# Fitting a helical minibinder to the β-strands of a Bacillaceae transposase

The site on this Bacillaceae transposase family protein posed a problem of mixed chemistry. Its strands carried aliphatic and aromatic side chains alongside histidines and charged groups, so a 70-residue binder had to cover nonpolar surface while accommodating polar neighbors. All structures and binding effects described here came from computation, not measurement.

Target sequence: MRETLKQLDSRLNVVYIIHHSQLLELVVFLESKSSKCPECNDYTSKRHSAYMRKIFDLPFQNKAVILHVKSYKWFCENDTCKRKIFTERLPWIDCHRRTKRLEEALRTIVFSTSAVQAEHVCRSLKMPVSHDTLLRLVYRTSLLRRESPFHRYR

Starting binder: QSLRERVVEALKEVAVHFPGVGQEDIERVAREQVHNENLSEEEQKRVILEARMQLLLEQPEIEERRRRQQ

Here is the predicted structure of the unmutated complex.
């Protein structure tokens, strides 16, 4: 498990791993000394606060994976910038809820099979995705192939 | 072993990473997180996880406060 996390970011520290029957929860942290403002791109070392992020990652050994990542909010120290406080951004997180590698796997599954089969594959592989997210991915896949989702159910 | 004791042991494991976190901080977090000893094993795991995260979140402020007092 630790080797798989090093592929995301070699600076990640694993504090604890919680084993459930179908889920692994990891408590991890990364001590950043500075962060870049997303608005002005200037660096700051002035922390505002810390918080835990719940990030879903690729399944491991037939278990869903949740990362509880300690993250910081930072002050933007650029007086000309409109942004006063921003959240730390990590390049391996796609949205506030999933790693980029999980998002890529979900997109691959959706592009590779029917809507019914994509749902079954995700559930079988322990890929924690909401029904709404899956339906949006399926709908976008059908538009890219210039076929309606209803055609696939015939 | 009681849930309070399980939480204290878990918090000691977190504190190994942060020398400025003391026993009083561990006991306070345990007191704040443990309200009921009659929980299922899964519920106890959740309480222990939340306690670990609370201490991890508080550690920078705890260490800064101690540094200012020296």
């Amino acid at each position: 498990m630790r080797e798989t996390l090093k592929q995301l970011d070699s600076r990640l520290n694993v504090v604890y791993i919680i084993h459930h029957s179908q889920l692994l929860e990891l408590v991890v942290f990364l001590e950043s000394k500075s962060s870049k403002c997303p608005e002005c791109n200037d660096y700051t070392s002035k922390r505002h606060s810390a918080y835990m992020r719940k990030i879903f990652d690729l399944p491991f050994q037939n278990k869903a994976v949740i990362l509880h990542v300690k993250s910081y909010k930072w002050f933007c120290e650029n007086d000309t910038c409109k942004r006063k406080i921003f959240t730390e951004r990590l390049p391996w997180i796609d949205c506030h809820r999933r790693t980029k590698r999980l998002e890529e796997a979900l997109r691959t599954i959706v592009f590779s099979t029917s809507a019914v089969q994509a749902e079954h594959v995700c559930r079988s592989l322990k890929m924690p995705v909401s029904h709404d997210t899956l339906l949006r991915l399926v709908y976008r896949t059908s538009l890219l192939r210039r076929e309606s989702p209803f055609h696939r159910y015939r | 072993q009681s849930l309070r004791e399980r939480v204290v042991e878990a918090l000691k494991e977190v504190a190994v990473h942060f020398p400025g976190v003391g026993q009083e901080d561990i006991e306070r977090v345990a007191r704040e997180q443990v309200h009921n000893e009659n929980l299922s094993e899964e519920e106890q795991k959740r309480v222990i996880l939340e306690a670990r995260m609370q201490l991890l979140l508080e550690q920078p402020e705890i260490e800064e406060r101690r540094r200012r007092q020296q």

Each trial made one substitution in the reference, meaning the best design up to that point.

## Trial 1: L56V

Binder Leu56, in helix 3, lay against target Phe29, Met52 and Lys70 and made a backbone hydrogen bond to Lys70. The L56V variant was predicted to keep roughly the strength of the reference, which stayed in place.

Val56 touched only target Val15 and Lys70, and the binder's hydrogen bonds to His19 and His20 disappeared. Binder His17 reached target Val15, perhaps compensating in part.

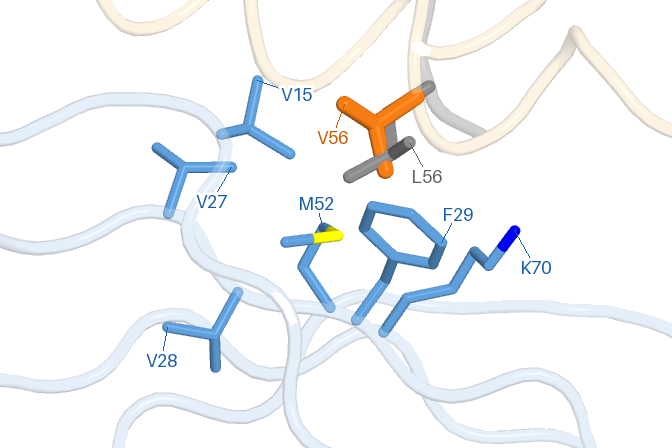
L56V with target Val15, Phe29, Met52 and Lys70, showing the old side chain in gray, the new in orange and target residues in blue. Only one of the repeated predictions is pictured each time, with dashes for its possible hydrogen bonds; a bond that most other predictions lack is treated as absent in the text.

## Trial 2: R46K

Binder Arg46, in helix 3, formed a salt bridge with target Glu25. R46K was computed to be about neutral for binding and was not kept.

Lys46 found no lasting partner, and binder Glu42 lost its hydrogen bond to target His20. These polar links apparently contributed little net strength.

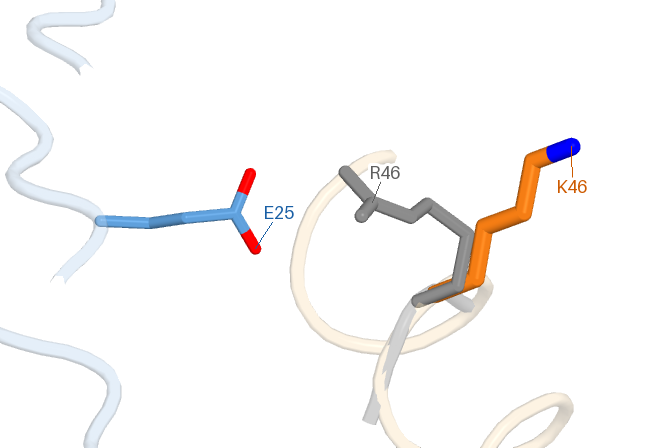
R46K with target Glu25.

## Trial 3: V21I

Binder Val21 sat in a loop without persistent target contact. The V21I binder was predicted to be comparable to the reference and did not replace it.

Ile21 also stayed clear of the target, which probably explained the indifference, although binder Leu56 picked up target Val15.

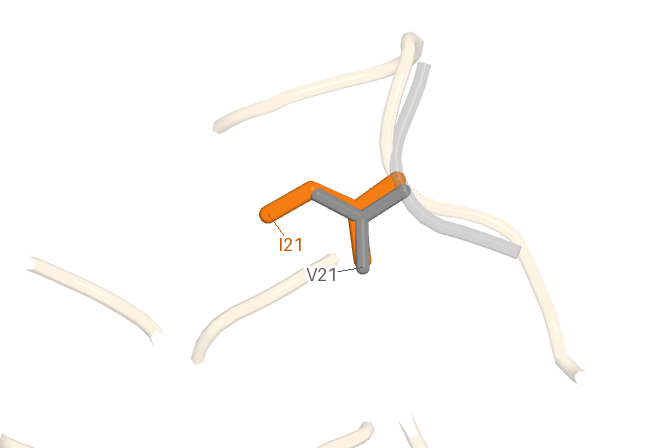
V21I, with no target residue near enough to draw.

## Trial 4: H17F

Binder His17, in helix 1, had no consistent contact with the target. The modelled interaction gained strength with H17F, and this variant became the reference.

Phe17 settled against target Val15 and Phe29. Its nonpolar ring likely covered this hydrophobic patch more reliably than histidine had in this design.

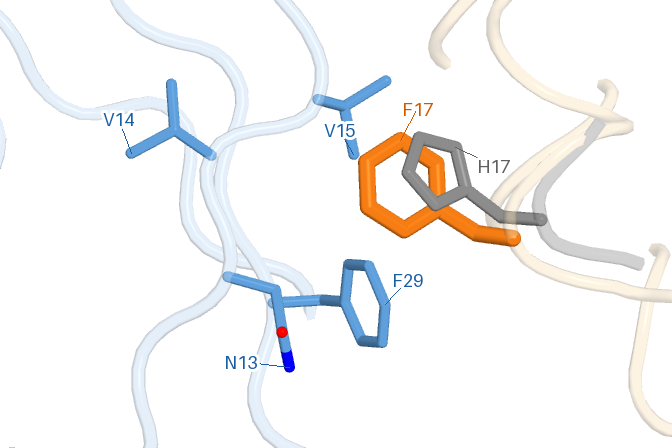
H17F with target Asn13, Val14, Val15 and Phe29.

## Trial 5: M53Q

Binder Met53, in helix 3, rested on target Met52 and His68. M53Q was predicted to be unfavorable for binding and was dropped.

Gln53 still touched Met52 and hydrogen-bonded to His68, while binder Leu56 lost target Phe29. The new bond probably could not repay the cost of putting a polar amide where a greasy thioether had been.

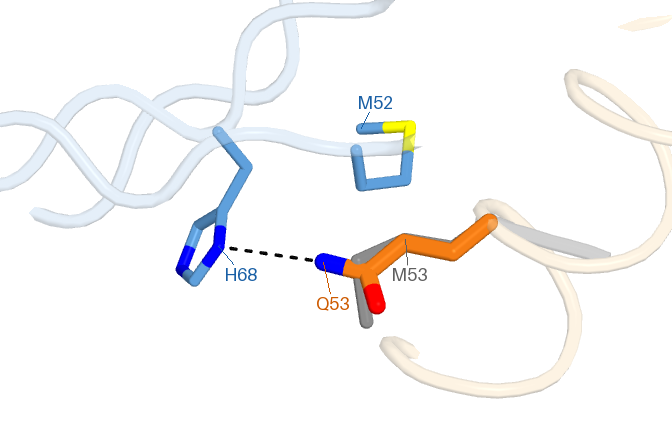
M53Q with target Met52 and His68.

## Trial 6: Q59M

Binder Gln59, in helix 3, only grazed target Lys70 and Tyr72. The Q59M binder came out far weaker than the reference in prediction and was discarded.

No reliable bound arrangement emerged. Methionine may have suited this polar spot poorly, but glutamine's faint contacts did not explain so large a loss.

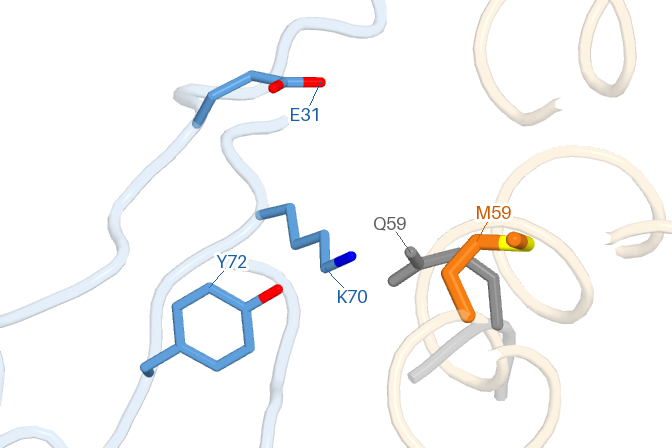
Q59M with target Glu31, Lys70 and Tyr72.

## Trial 7: V14I

Binder Val14, in helix 1, packed against target Val15. With V14I, the predicted interaction lost strength, so the reference stood.

Ile14 retained Val15, but binder Leu56 came away from target Phe29 and Met52. The extra carbon may have disturbed the fit of the neighboring helix.

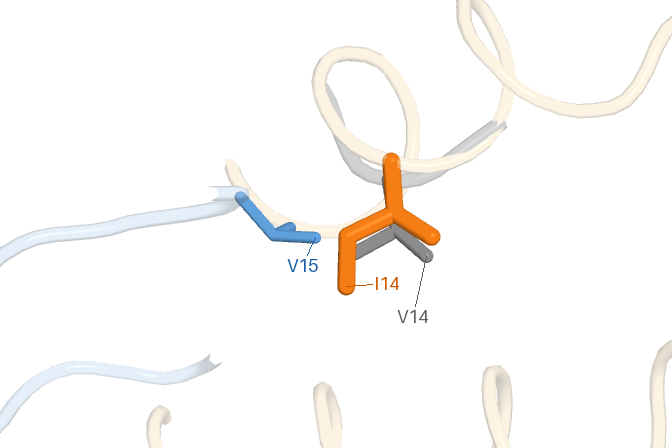
V14I with target Val15.

## Trial 8: Q59H

This trial returned to binder Gln59 and its glancing contact with target Lys70 and Tyr72. Q59H was computed to be unfavorable for binding and was set aside.

His59 gained a hydrogen bond to Lys70, so the contacts alone did not account for the decline.

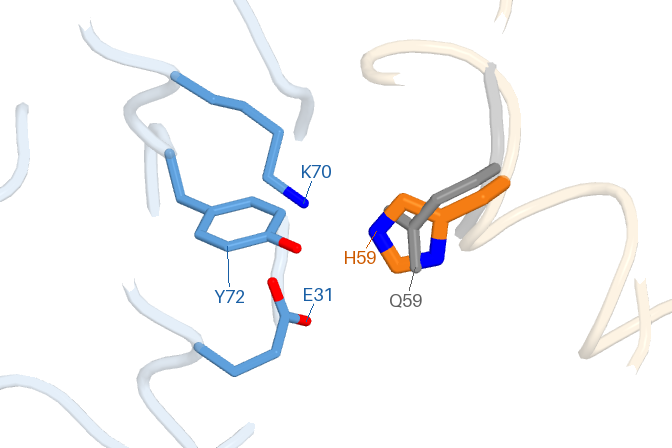
Q59H with target Glu31, Lys70 and Tyr72.

## Trial 9: P60D

Binder Pro60, in helix 3, leaned on target Tyr72. P60D gave a stronger predicted binder and was carried forward alongside H17F.

Asp60 still packed against Tyr72, and it added a hydrogen bond to that residue and a salt bridge to target Lys70. Binder Leu56 also reached target Val15. A carboxylate likely suited the site because it could pair with both an ammonium group and a phenolic hydroxyl.

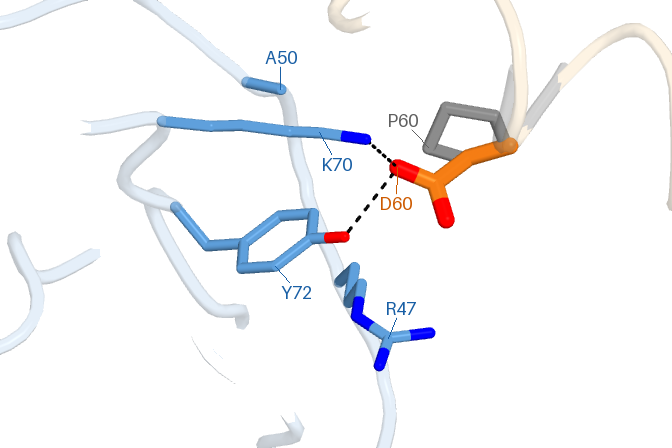
P60D with target Arg47, Ala50, Lys70 and Tyr72.

## Trial 10: L57F

Binder Leu57, in helix 3, covered target Ala50, Tyr51 and Met52. The L57F interaction was modelled as losing strength against the reference and was not retained.

Phe57 touched the same residues, but binder Met53 lost target His68, and binder Leu56 lost target Val15 and Met52. The larger ring probably propped the helix away from the strands.

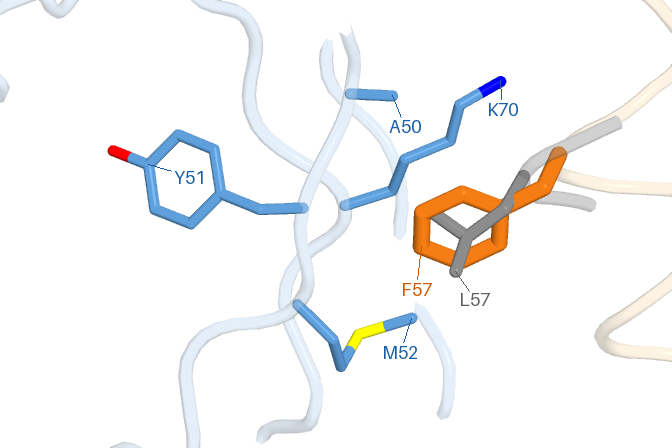
L57F with target Ala50, Tyr51, Met52 and Lys70.

## Trial 11: L56D

Binder Leu56 now nestled among target Val15, Phe29, Met52 and Lys70, with its backbone hydrogen bond to Lys70 in place. L56D was predicted to be highly unfavorable for binding and was rejected.

The complex could not be modelled with confidence. Since valine had been tolerated, the likely problem was burying a charge against mostly nonpolar surface, even with lysine nearby.

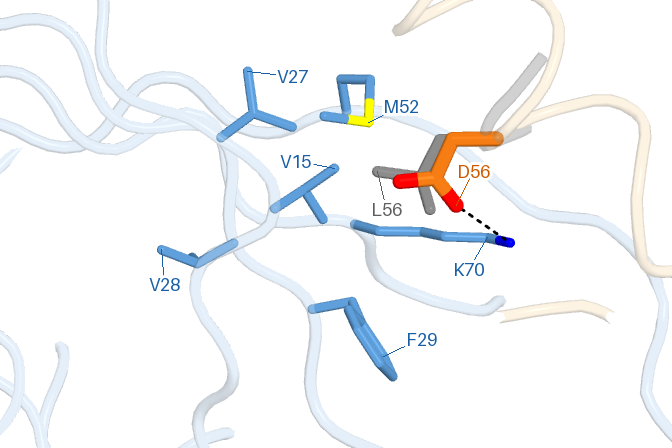
L56D with target Val15, Phe29, Met52 and Lys70.

## Trial 12: F17Y

Binder Phe17 lay across target Val15 and Phe29. The F17Y binder was expected to be weaker than the reference, so phenylalanine stayed.

Tyr17 kept both contacts and hydrogen-bonded to the backbone of target Val14, while binder Leu56 lost target Val15. Accommodating the hydroxyl may have shifted the surrounding packing.

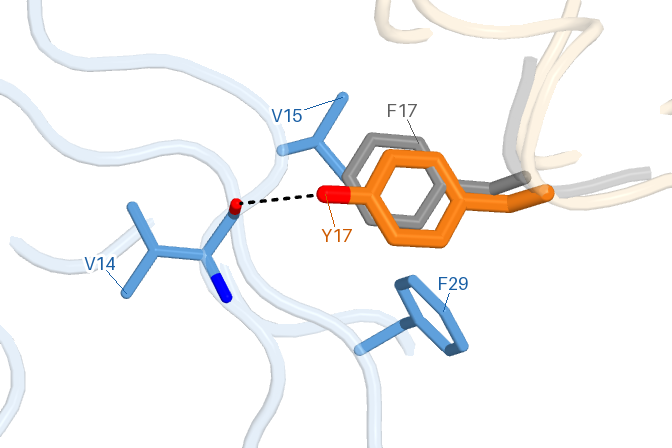
F17Y with target Val14, Val15 and Phe29.

## Trial 13: D60S

Binder Asp60 paired with the charge of target Lys70, and both hydrogen-bonded to and packed against Tyr72. The predicted interaction lost a great deal of strength with D60S, and aspartate was retained.

The variant's placement on the target was uncertain. Small, neutral serine presumably supplied neither aspartate's charge pairing nor proline's nonpolar contact.

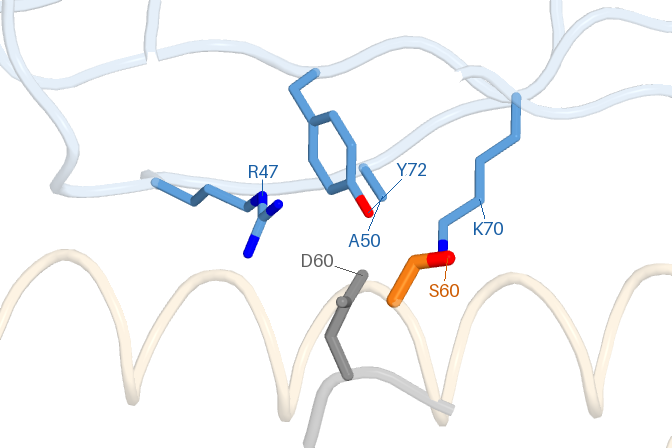
D60S laid onto the earlier design's pose, with target Arg47, Ala50, Lys70 and Tyr72.

## Trial 14: L49F

Binder Leu49, in helix 3, contacted target Ile18 and His68. L49F was computed to be unfavorable for binding and went no further.

Phe49 kept those partners, but binder Met53 lost target His68 and binder Leu56 lost target Val15. As at position 57, added bulk seemed to loosen contacts elsewhere along the helix.

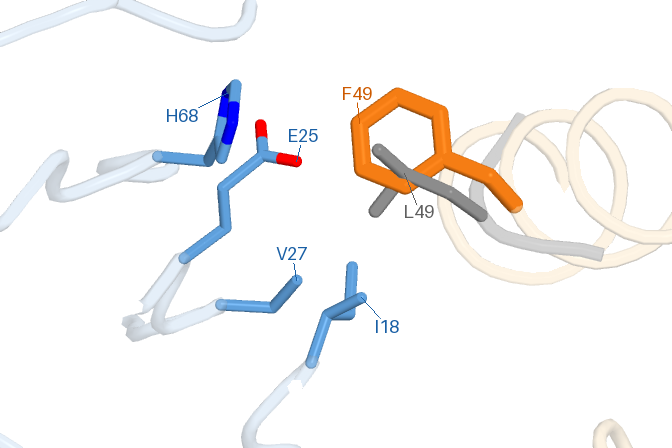
L49F with target Ile18, Glu25, Val27 and His68.

## Trial 15: M53E

Binder Met53 still packed against target Met52 and His68. The M53E binder was predicted to be weaker than the reference and was not adopted.

Like glutamine, Glu53 touched Met52 and hydrogen-bonded to His68, and this time binder Leu56 lost target Val15. Both polar replacements pointed to nonpolar packing as the more valuable role here.

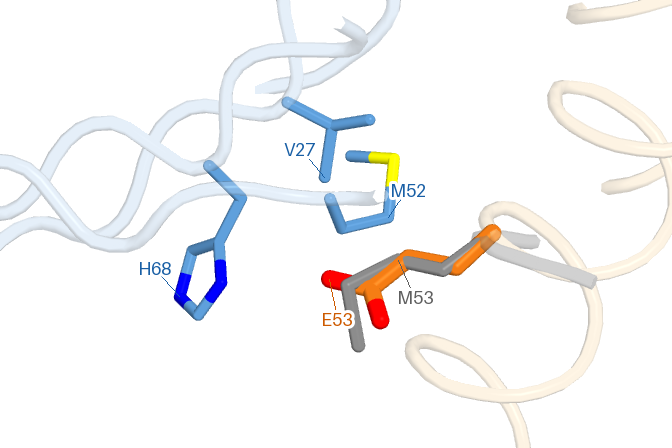
M53E with target Met52 and His68.

## Trial 16: R52A

Binder Arg52, in helix 3, lay against target Tyr16. The R52A interaction gained greatly in predicted strength, and the variant became the reference.

Ala52 only brushed target Tyr16 and Val27. However, binder Ala10 and Glu13 now met Tyr16, and binder Phe17 reached target Asn13, although binder Leu56 lost target Val15. Removing the long, charged side chain probably let helix 1 close onto the target.

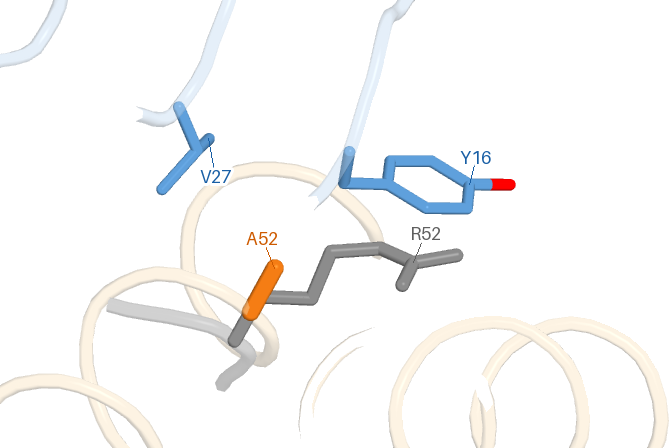
R52A with target Tyr16 and Val27.

## Trial 17: Q59D

Binder Gln59 remained in light contact with target Lys70 and Tyr72. Q59D was predicted to be about neutral for binding, leaving the reference unchanged.

Asp59 formed a salt bridge with Lys70. It may have added little because binder Asp60 already paired with that lysine in the reference.

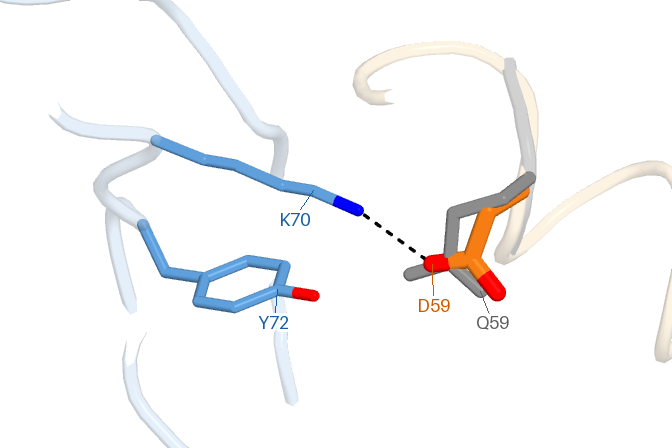
Q59D with target Lys70 and Tyr72.

## Trial 18: F17H

Binder Phe17 now spanned target Asn13, Val14, Val15 and Phe29. The F17H binder was computed to be comparable to the reference, and phenylalanine was kept.

Unlike in the starting design, His17 packed against Val15 and Phe29. The intervening substitutions may have positioned helix 1 so that either ring could reach the patch, making phenylalanine's earlier advantage dependent on context.

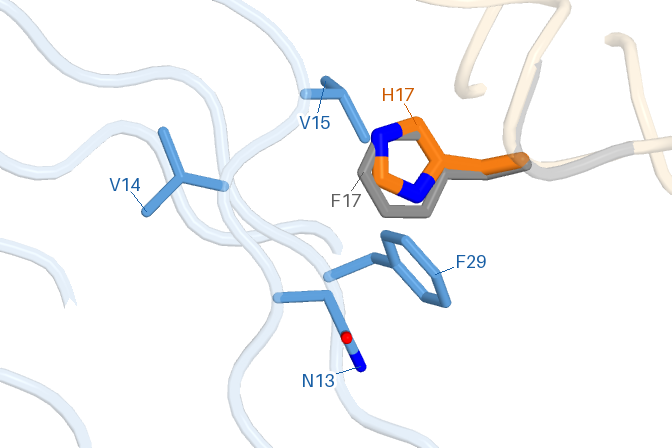
F17H with target Asn13, Val14, Val15 and Phe29.

## The resulting design: H17F/R52A/P60D

The best design overall was the one from trial 16. It was predicted to bind far better than the starting binder, with a confidently modelled interface.

Final binder: QSLRERVVEALKEVAVFFPGVGQEDIERVAREQVHNENLSEEEQKRVILEAAMQLLLEQDEIEERRRRQQ

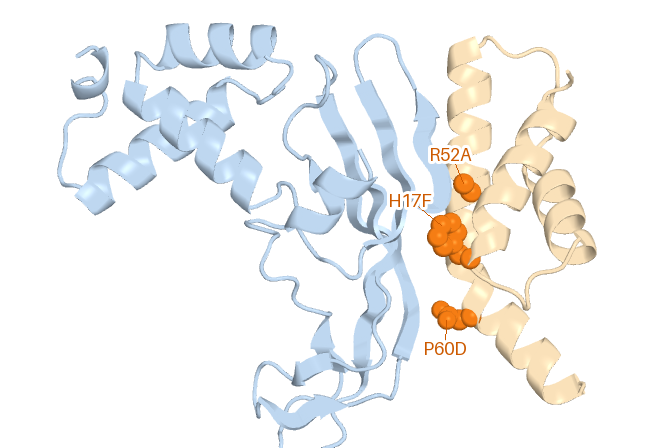
The final complex, with the target in pale blue, the binder in pale orange and the substituted side chains as orange spheres.

## What this target wants from a binder

The predictions favored moderately sized nonpolar side chains along binder helix 3: Leu49 against target Ile18 and His68, Met53 against Val27, Met52 and His68, Leu56 against Phe29, Met52 and Lys70, and Leu57 against Ala50, Tyr51 and Met52. Valine was tolerated at 56.

A small residue was preferred at binder position 52, apparently leaving room for helix 1 to reach target Tyr16. Binder position 17 suited a ring over target Val15 and Phe29, either phenylalanine or, in the final background, histidine. Position 60 did best with aspartate facing target Lys70 and Tyr72, while 59 accepted glutamine or aspartate. Conservative substitutions at binder positions 21 and 46 mattered little.

The predictions disfavored extra bulk at binder positions 14, 49 and 57, tyrosine at 17, glutamine or glutamate at 53, aspartate at 56, methionine or histidine at 59, and serine at 60. They generally favored preserving close nonpolar packing over gaining an isolated hydrogen bond.